The target was an acetyltransferase (ribosomal protein N-acetylase) from Halobacteria.

Target sequence: MPGPLFLEGNAVTLRPIEREDLEFLHRVMNDPAVWRPALDIDPMNYEQGEEFFETVLSSSDGVHCLACTDEEPLGVLSLTGSQYGPDETSRSRAAEIAYWFAPEHHGQGYGSDATARLIQYAFEDRNLRRLEARVGSFNDASIGLLESLGFEHEGTLREAAWYRGEYHDMCWYGLLRDEWQSGQE

Starting minibinder sequence: DETIIVPGQSLFPLRPLAFAAGQHLRREGIPRSDVRSFASANNVRLVYRDRRGRDRRVTFRYRPR

All structures and binding effects described here were computed, and none was measured.

The first mutant carried Ala39→Leu in the binder's second strand, and it would seem that this left predicted affinity far lower. Ala39 had rested against target Val56 while its backbone hydrogen-bonded to target Asp61. With leucine, the binder could not be placed reliably, so there were no new contacts to inspect. The larger side chain probably lacked room where the strand met the target.

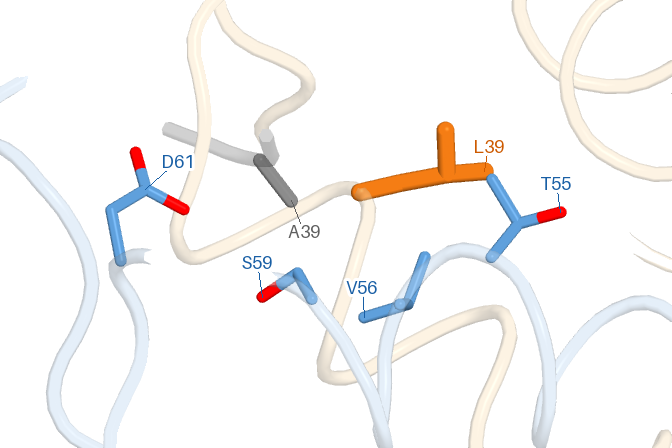
Binder Ala39→Leu laid onto the earlier design's pose near target Thr55, Val56, Ser59 and Asp61, with the old side chain gray, the new one orange and target residues blue. Here and below, any dashes link polar atoms that lie close in one sampled model; the description keeps to bonds found in a majority of the models.

Predicted binding verdict, Pro13→Tyr in the binder's first helix: steady. Pro13 had only grazed target Asp40, whereas tyrosine lay against Leu39 and Asp40 and hydrogen-bonded to the target backbone at Ala38 and Leu39. Losses elsewhere, including the salt bridge from binder Arg32 to target Glu51, may have cancelled those gains. The starting design remained the running best.

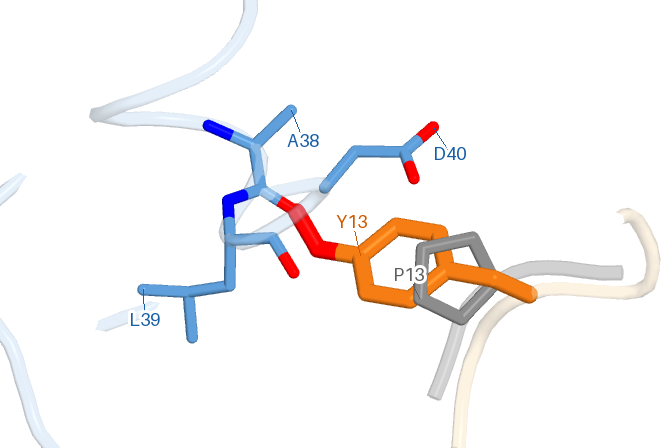
Binder Pro13→Tyr beside target Ala38, Leu39 and Asp40.

Against the target, the Arg15→Lys mutant was predicted to perform far better than the running best. Like arginine, lysine at this helix position formed a salt bridge with target Asp40, hydrogen-bonded to the Asp42 backbone and touched Met29 and Phe52. The preceding binder loop gained contacts, including a backbone hydrogen bond between Leu11 and target Ala38. The slimmer cation may have let that loop settle while preserving the charge pair. The edit was carried forward.

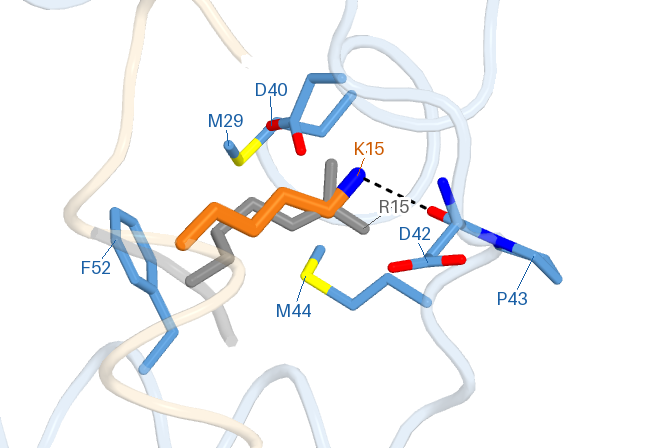
Binder Arg15→Lys among target Met29, Asp40, Asp42, Met44 and Phe52.

It would seem that Ala18→Tyr, in the same helix, left computed affinity far lower. Alanine had sat against target Phe52 and Thr55, and the mutant yielded no trustworthy bound arrangement. A plausible reading was that the helix approached too closely here to admit an aromatic ring.

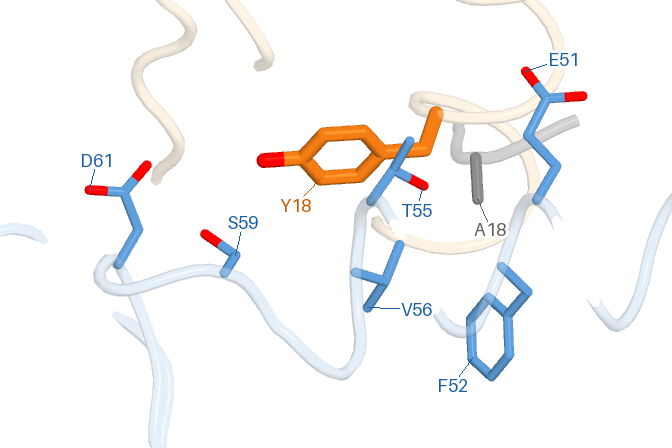
Binder Ala18→Tyr near target Glu51, Phe52, Thr55 and Val56.

Modelled binding verdict, Ala41→Pro in the loop after the binder's second strand: unchanged. Proline kept alanine's contact with target Glu96 but lost the backbone hydrogen bond to Gly81. Elsewhere, binder Ser10 gained a hydrogen bond to target Asp42, while binder Leu11 lost its bond to target Ala38. These exchanges appeared to balance, and the edit was not kept.

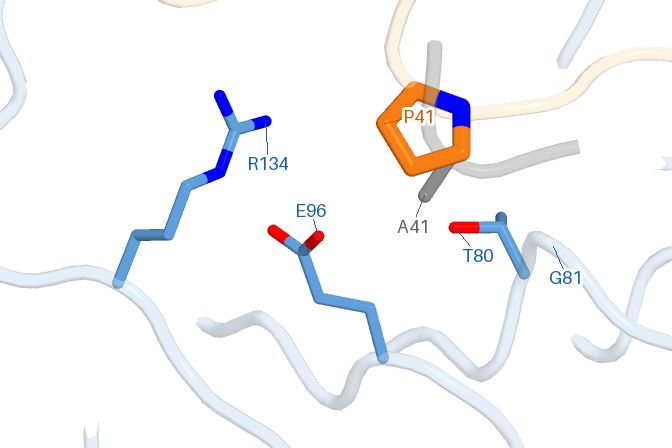
Binder Ala41→Pro with target Thr80, Gly81, Glu96 and Arg134.

The Ala41→Gly mutant was predicted to bind the target better than the running best. Glycine only brushed target Gly81, Gln83 and Arg134, giving up alanine's hydrogen bond and its Glu96 contact, so local contacts did not explain the gain. Binder Leu11, however, traded its backbone bond with target Ala38 for bonds with Leu39 and Arg134. Glycine's small size or flexibility perhaps allowed that adjustment. Gly41 joined Lys15 in the running best.

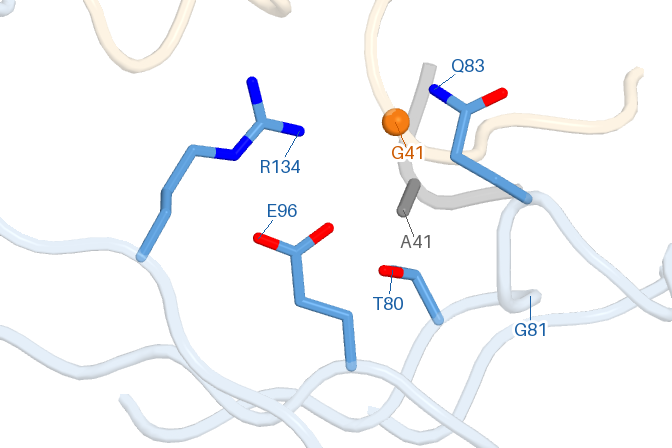
Binder Ala41→Gly with target Gly81, Gln83, Glu96 and Arg134.

Ala18→Tyr was tried again on this new background, where it appeared to leave predicted affinity far lower. Tyrosine lay against target Thr55 and Val56 instead of Phe52 and Thr55, the binder shifted, and its Leu11 lost the backbone bonds to target Leu39 and Arg134. This suggested that the ring could be housed only by displacing the binder.

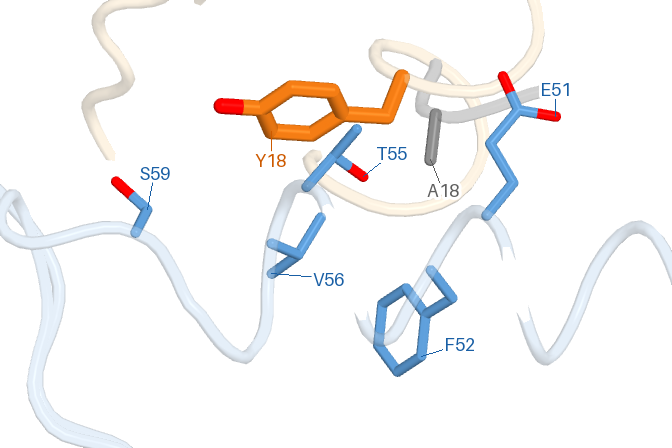
Binder Ala18→Tyr beside target Phe52, Thr55, Val56 and Ser59.

Computed binding verdict, Pro16→Val in the binder's first helix: worsened. Proline had rested on target Asp42, but valine scarcely reached Asp40. Binder Leu11 also lost its hold on target Leu39, despite new contacts from binder Gln9 and Ser10. Proline's restricted backbone, well suited to the start of a helix, may have helped position the neighbouring loop.

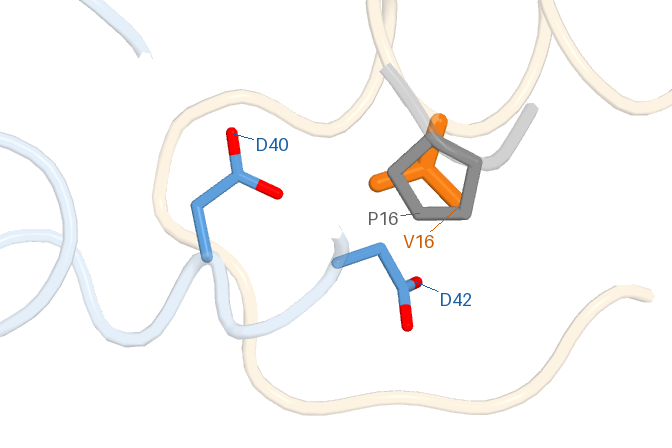
Binder Pro16→Val near target Asp40 and Asp42.

Against the target, the Arg36→Gln mutant was modelled as on par with the running best. Arginine in the second strand had made only glancing contact with target Ser60, while glutamine leaned on it and formed a hydrogen bond. Such a bond may gain little when it merely replaces bonds to water. Arg36 stayed.

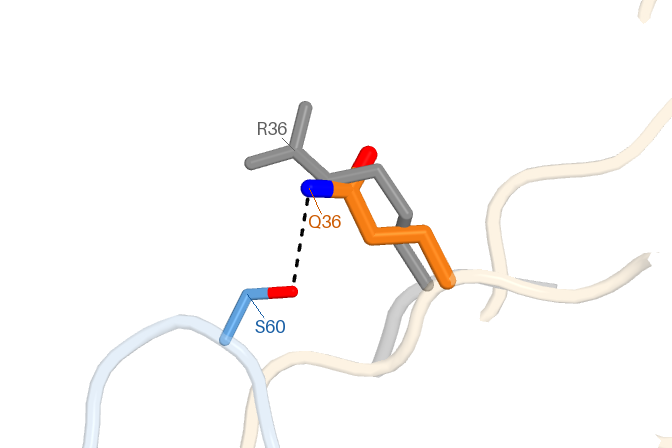
Binder Arg36→Gln next to target Ser60.

It would seem that Ser40→Asn left predicted affinity where it was. Both small polar residues, at the end of the binder's second strand, lay against target Gly81. The amide found no additional partner, and the running best was unchanged.

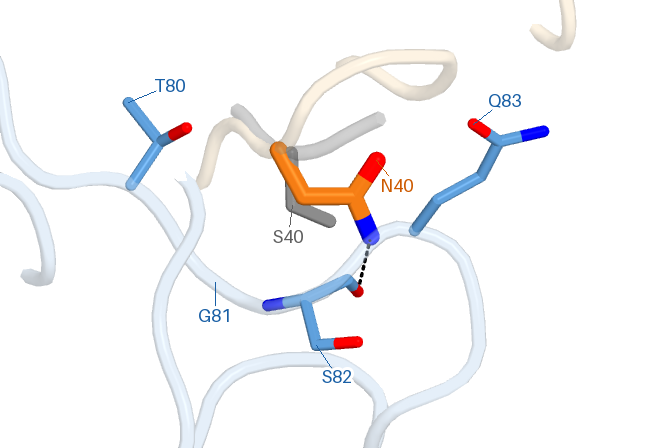
Binder Ser40→Asn alongside target Thr80, Gly81, Ser82 and Gln83.

Predicted binding verdict, Pro16→His in the binder: worsened. Histidine retained the contact with target Asp42 and added a hydrogen bond to Asp40, yet binder Leu11 lost its backbone bonds to target Leu39 and Arg134. Valine had also broken the Leu39 pairing, which strengthened the inference that Pro16 mattered through the shape it gave the chain.

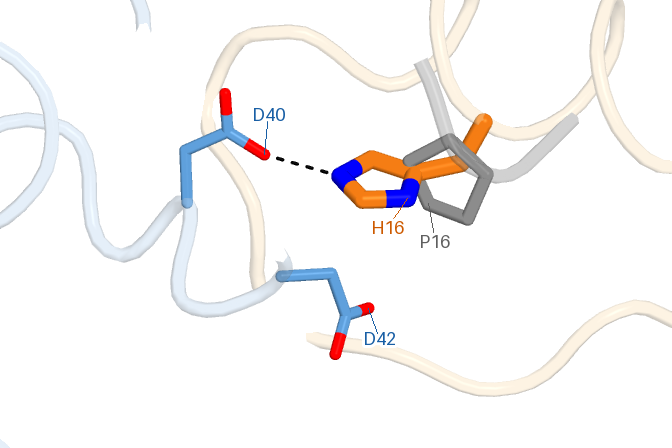
Binder Pro16→His near target Asp40 and Asp42.

The Ser10→Val mutant, altered in the loop before the first helix, performed worse than the running best in the prediction. Serine's hydroxyl had hydrogen-bonded to target Asp42, whereas the nonpolar valine touched Ile41. Binder Lys15 and Pro16 lost their packing against target Asp42, and the bond from binder Leu11 to target Leu39 disappeared. The hydroxyl seemed to help fasten the loop to this acidic stretch.

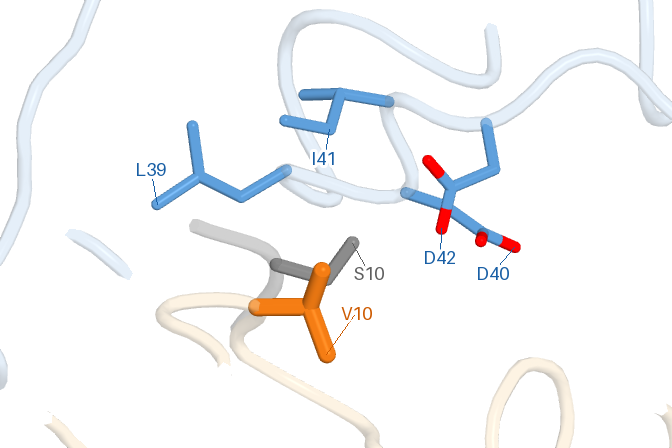
Binder Ser10→Val beside target Leu39, Asp40, Ile41 and Asp42.

It would seem that Phe12→Trp, in the same loop, left modelled affinity higher. Phenylalanine had lain against target Arg134, while tryptophan nestled against Phe52, Ala98 and Trp100. The larger indole probably buried more of this hydrophobic, partly aromatic patch. Trp12 was carried forward with Lys15 and Gly41.

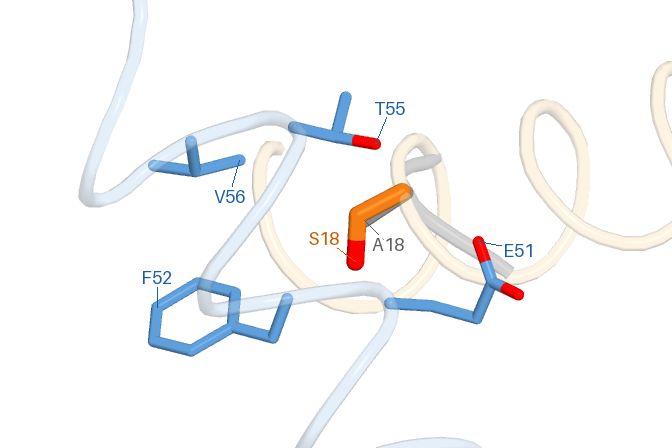
Binder Phe12→Trp among target Phe52, Val56, Glu96, Ala98 and Trp100.

Computed binding verdict, Arg32→Thr in the loop before the binder's second strand: steady. Threonine still touched target Glu54 but lacked arginine's hydrogen bonds to the Glu54 backbone and to Thr55. Those bonds, and some packing lost elsewhere, apparently contributed little overall. The edit was not adopted.

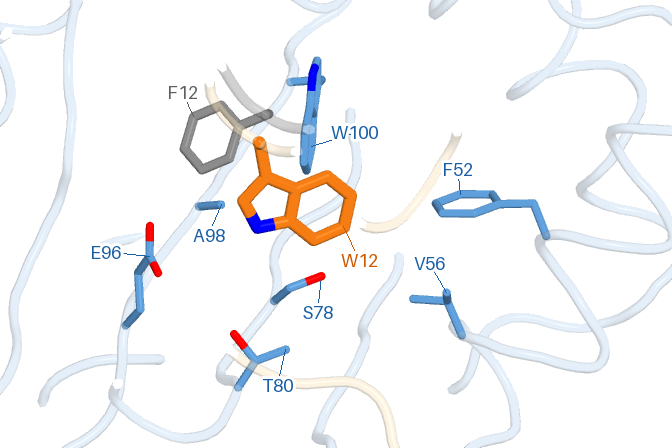
Binder Arg32→Thr with target Glu51, Glu54 and Thr55.

Against the target, the Leu11→His mutant was predicted to do worse than the running best. Leucine had fitted among target Leu39, Arg134, Val135 and Met170. Histidine preserved the backbone bonds and added a hydrogen bond to the backbone of target Ala160, but lost the packing against Arg134 and Val135. Binder Asn42 also lost its bond to target Arg134. A flat, polar ring seemed to fill this site less well than a branched hydrocarbon.

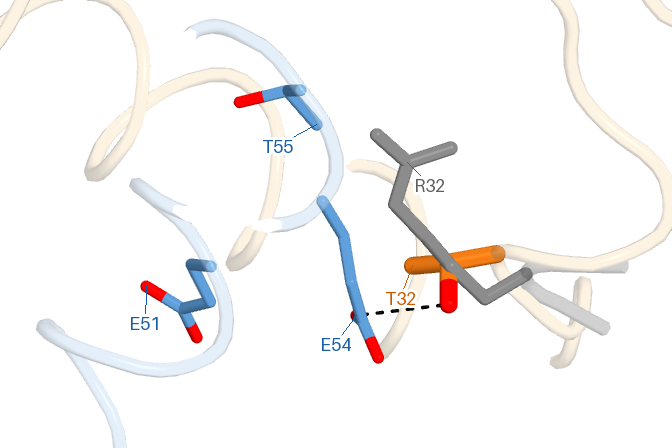
Binder Arg32→Thr as it relates to target Glu51, Glu54 and Thr55.



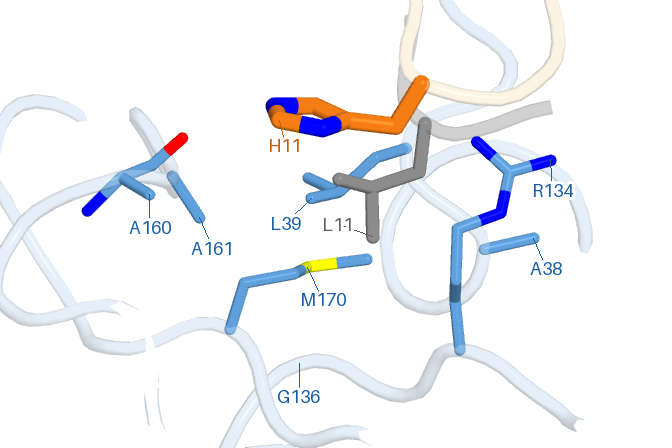
Binder Leu11→His among target Leu39, Arg134, Ala160 and Met170.

It would seem that Phe38→Asn, in the second strand, left computed affinity lower. Phenylalanine had covered target Ser60 and Asp61, while asparagine engaged only Asp61, albeit with a hydrogen bond. Binder Ser37 lost its backbone pairing with target Ser60, and binder Ser40 came away from target Gly81. The broad ring may have kept the whole strand seated.

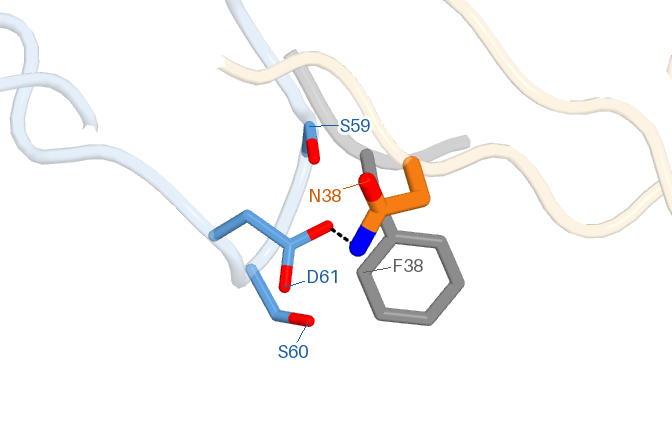
Binder Phe38→Asn beside target Ser59, Ser60 and Asp61.

Predicted binding verdict, Leu11→Pro in the binder: worsened. Proline still touched target Leu39 and kept the bond to Arg134, but lost the packing against Arg134, Val135 and Met170. The backbone bond with target Leu39 also went, consistent with proline's missing amide hydrogen. Binder Trp12 moved off target Phe52 and binder Ser10 lost its hydrogen bonds, suggesting that the disturbance spread along the loop.

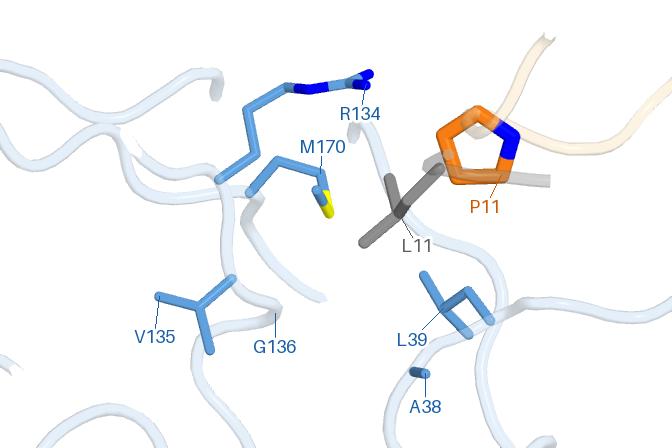
Binder Leu11→Pro among target Leu39, Arg134, Val135 and Met170.

The best design overall combined Phe12→Trp, Arg15→Lys and Ala41→Gly. It was predicted to bind far better than the starting design, and its interface was modelled with confidence.

Final sequence: DETIIVPGQSLWPLKPLAFAAGQHLRREGIPRSDVRSFASGNNVRLVYRDRRGRDRRVTFRYRPR

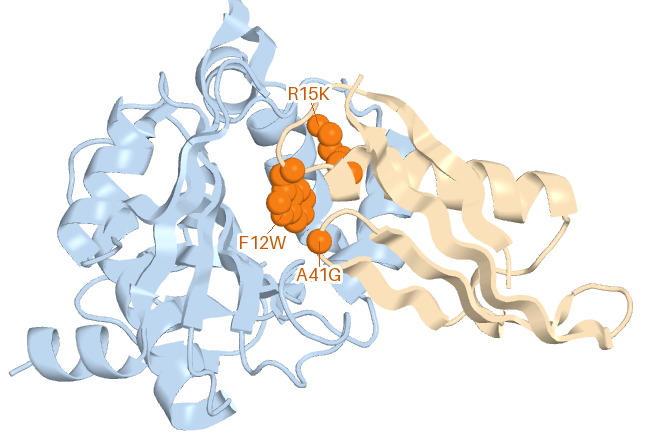
The whole final complex, with the target pale blue, the binder pale orange and the side chains that differ from the start as orange spheres.

Taken together, the predictions favored a binder loop and helix fitted closely to the target's stretch from Leu39 to Asp42. On the binder, that meant a hydrogen-bonding serine at position 10, a hydrophobic leucine at 11, lysine rather than arginine at 15 and proline at 16, with tryptophan at 12 reaching target Phe52, Ala98 and Trp100. They also favored small residues at 18 and 39, an aromatic ring at 38 and glycine at 41, whose backbone bonded to target Gly81 in the final model. An Ala18→Ser mutant, tried just before Phe12→Trp and not kept, was predicted to bind about as well as the running best and retained the contacts with target Phe52 and Thr55, suggesting that size mattered more there than polarity.

The edits tried at binder positions 13, 32, 36 and 40 made little predicted difference. The predictions weighed most heavily against bulk at 18 or 39, and also against trading packing or loop geometry for a new side-chain hydrogen bond.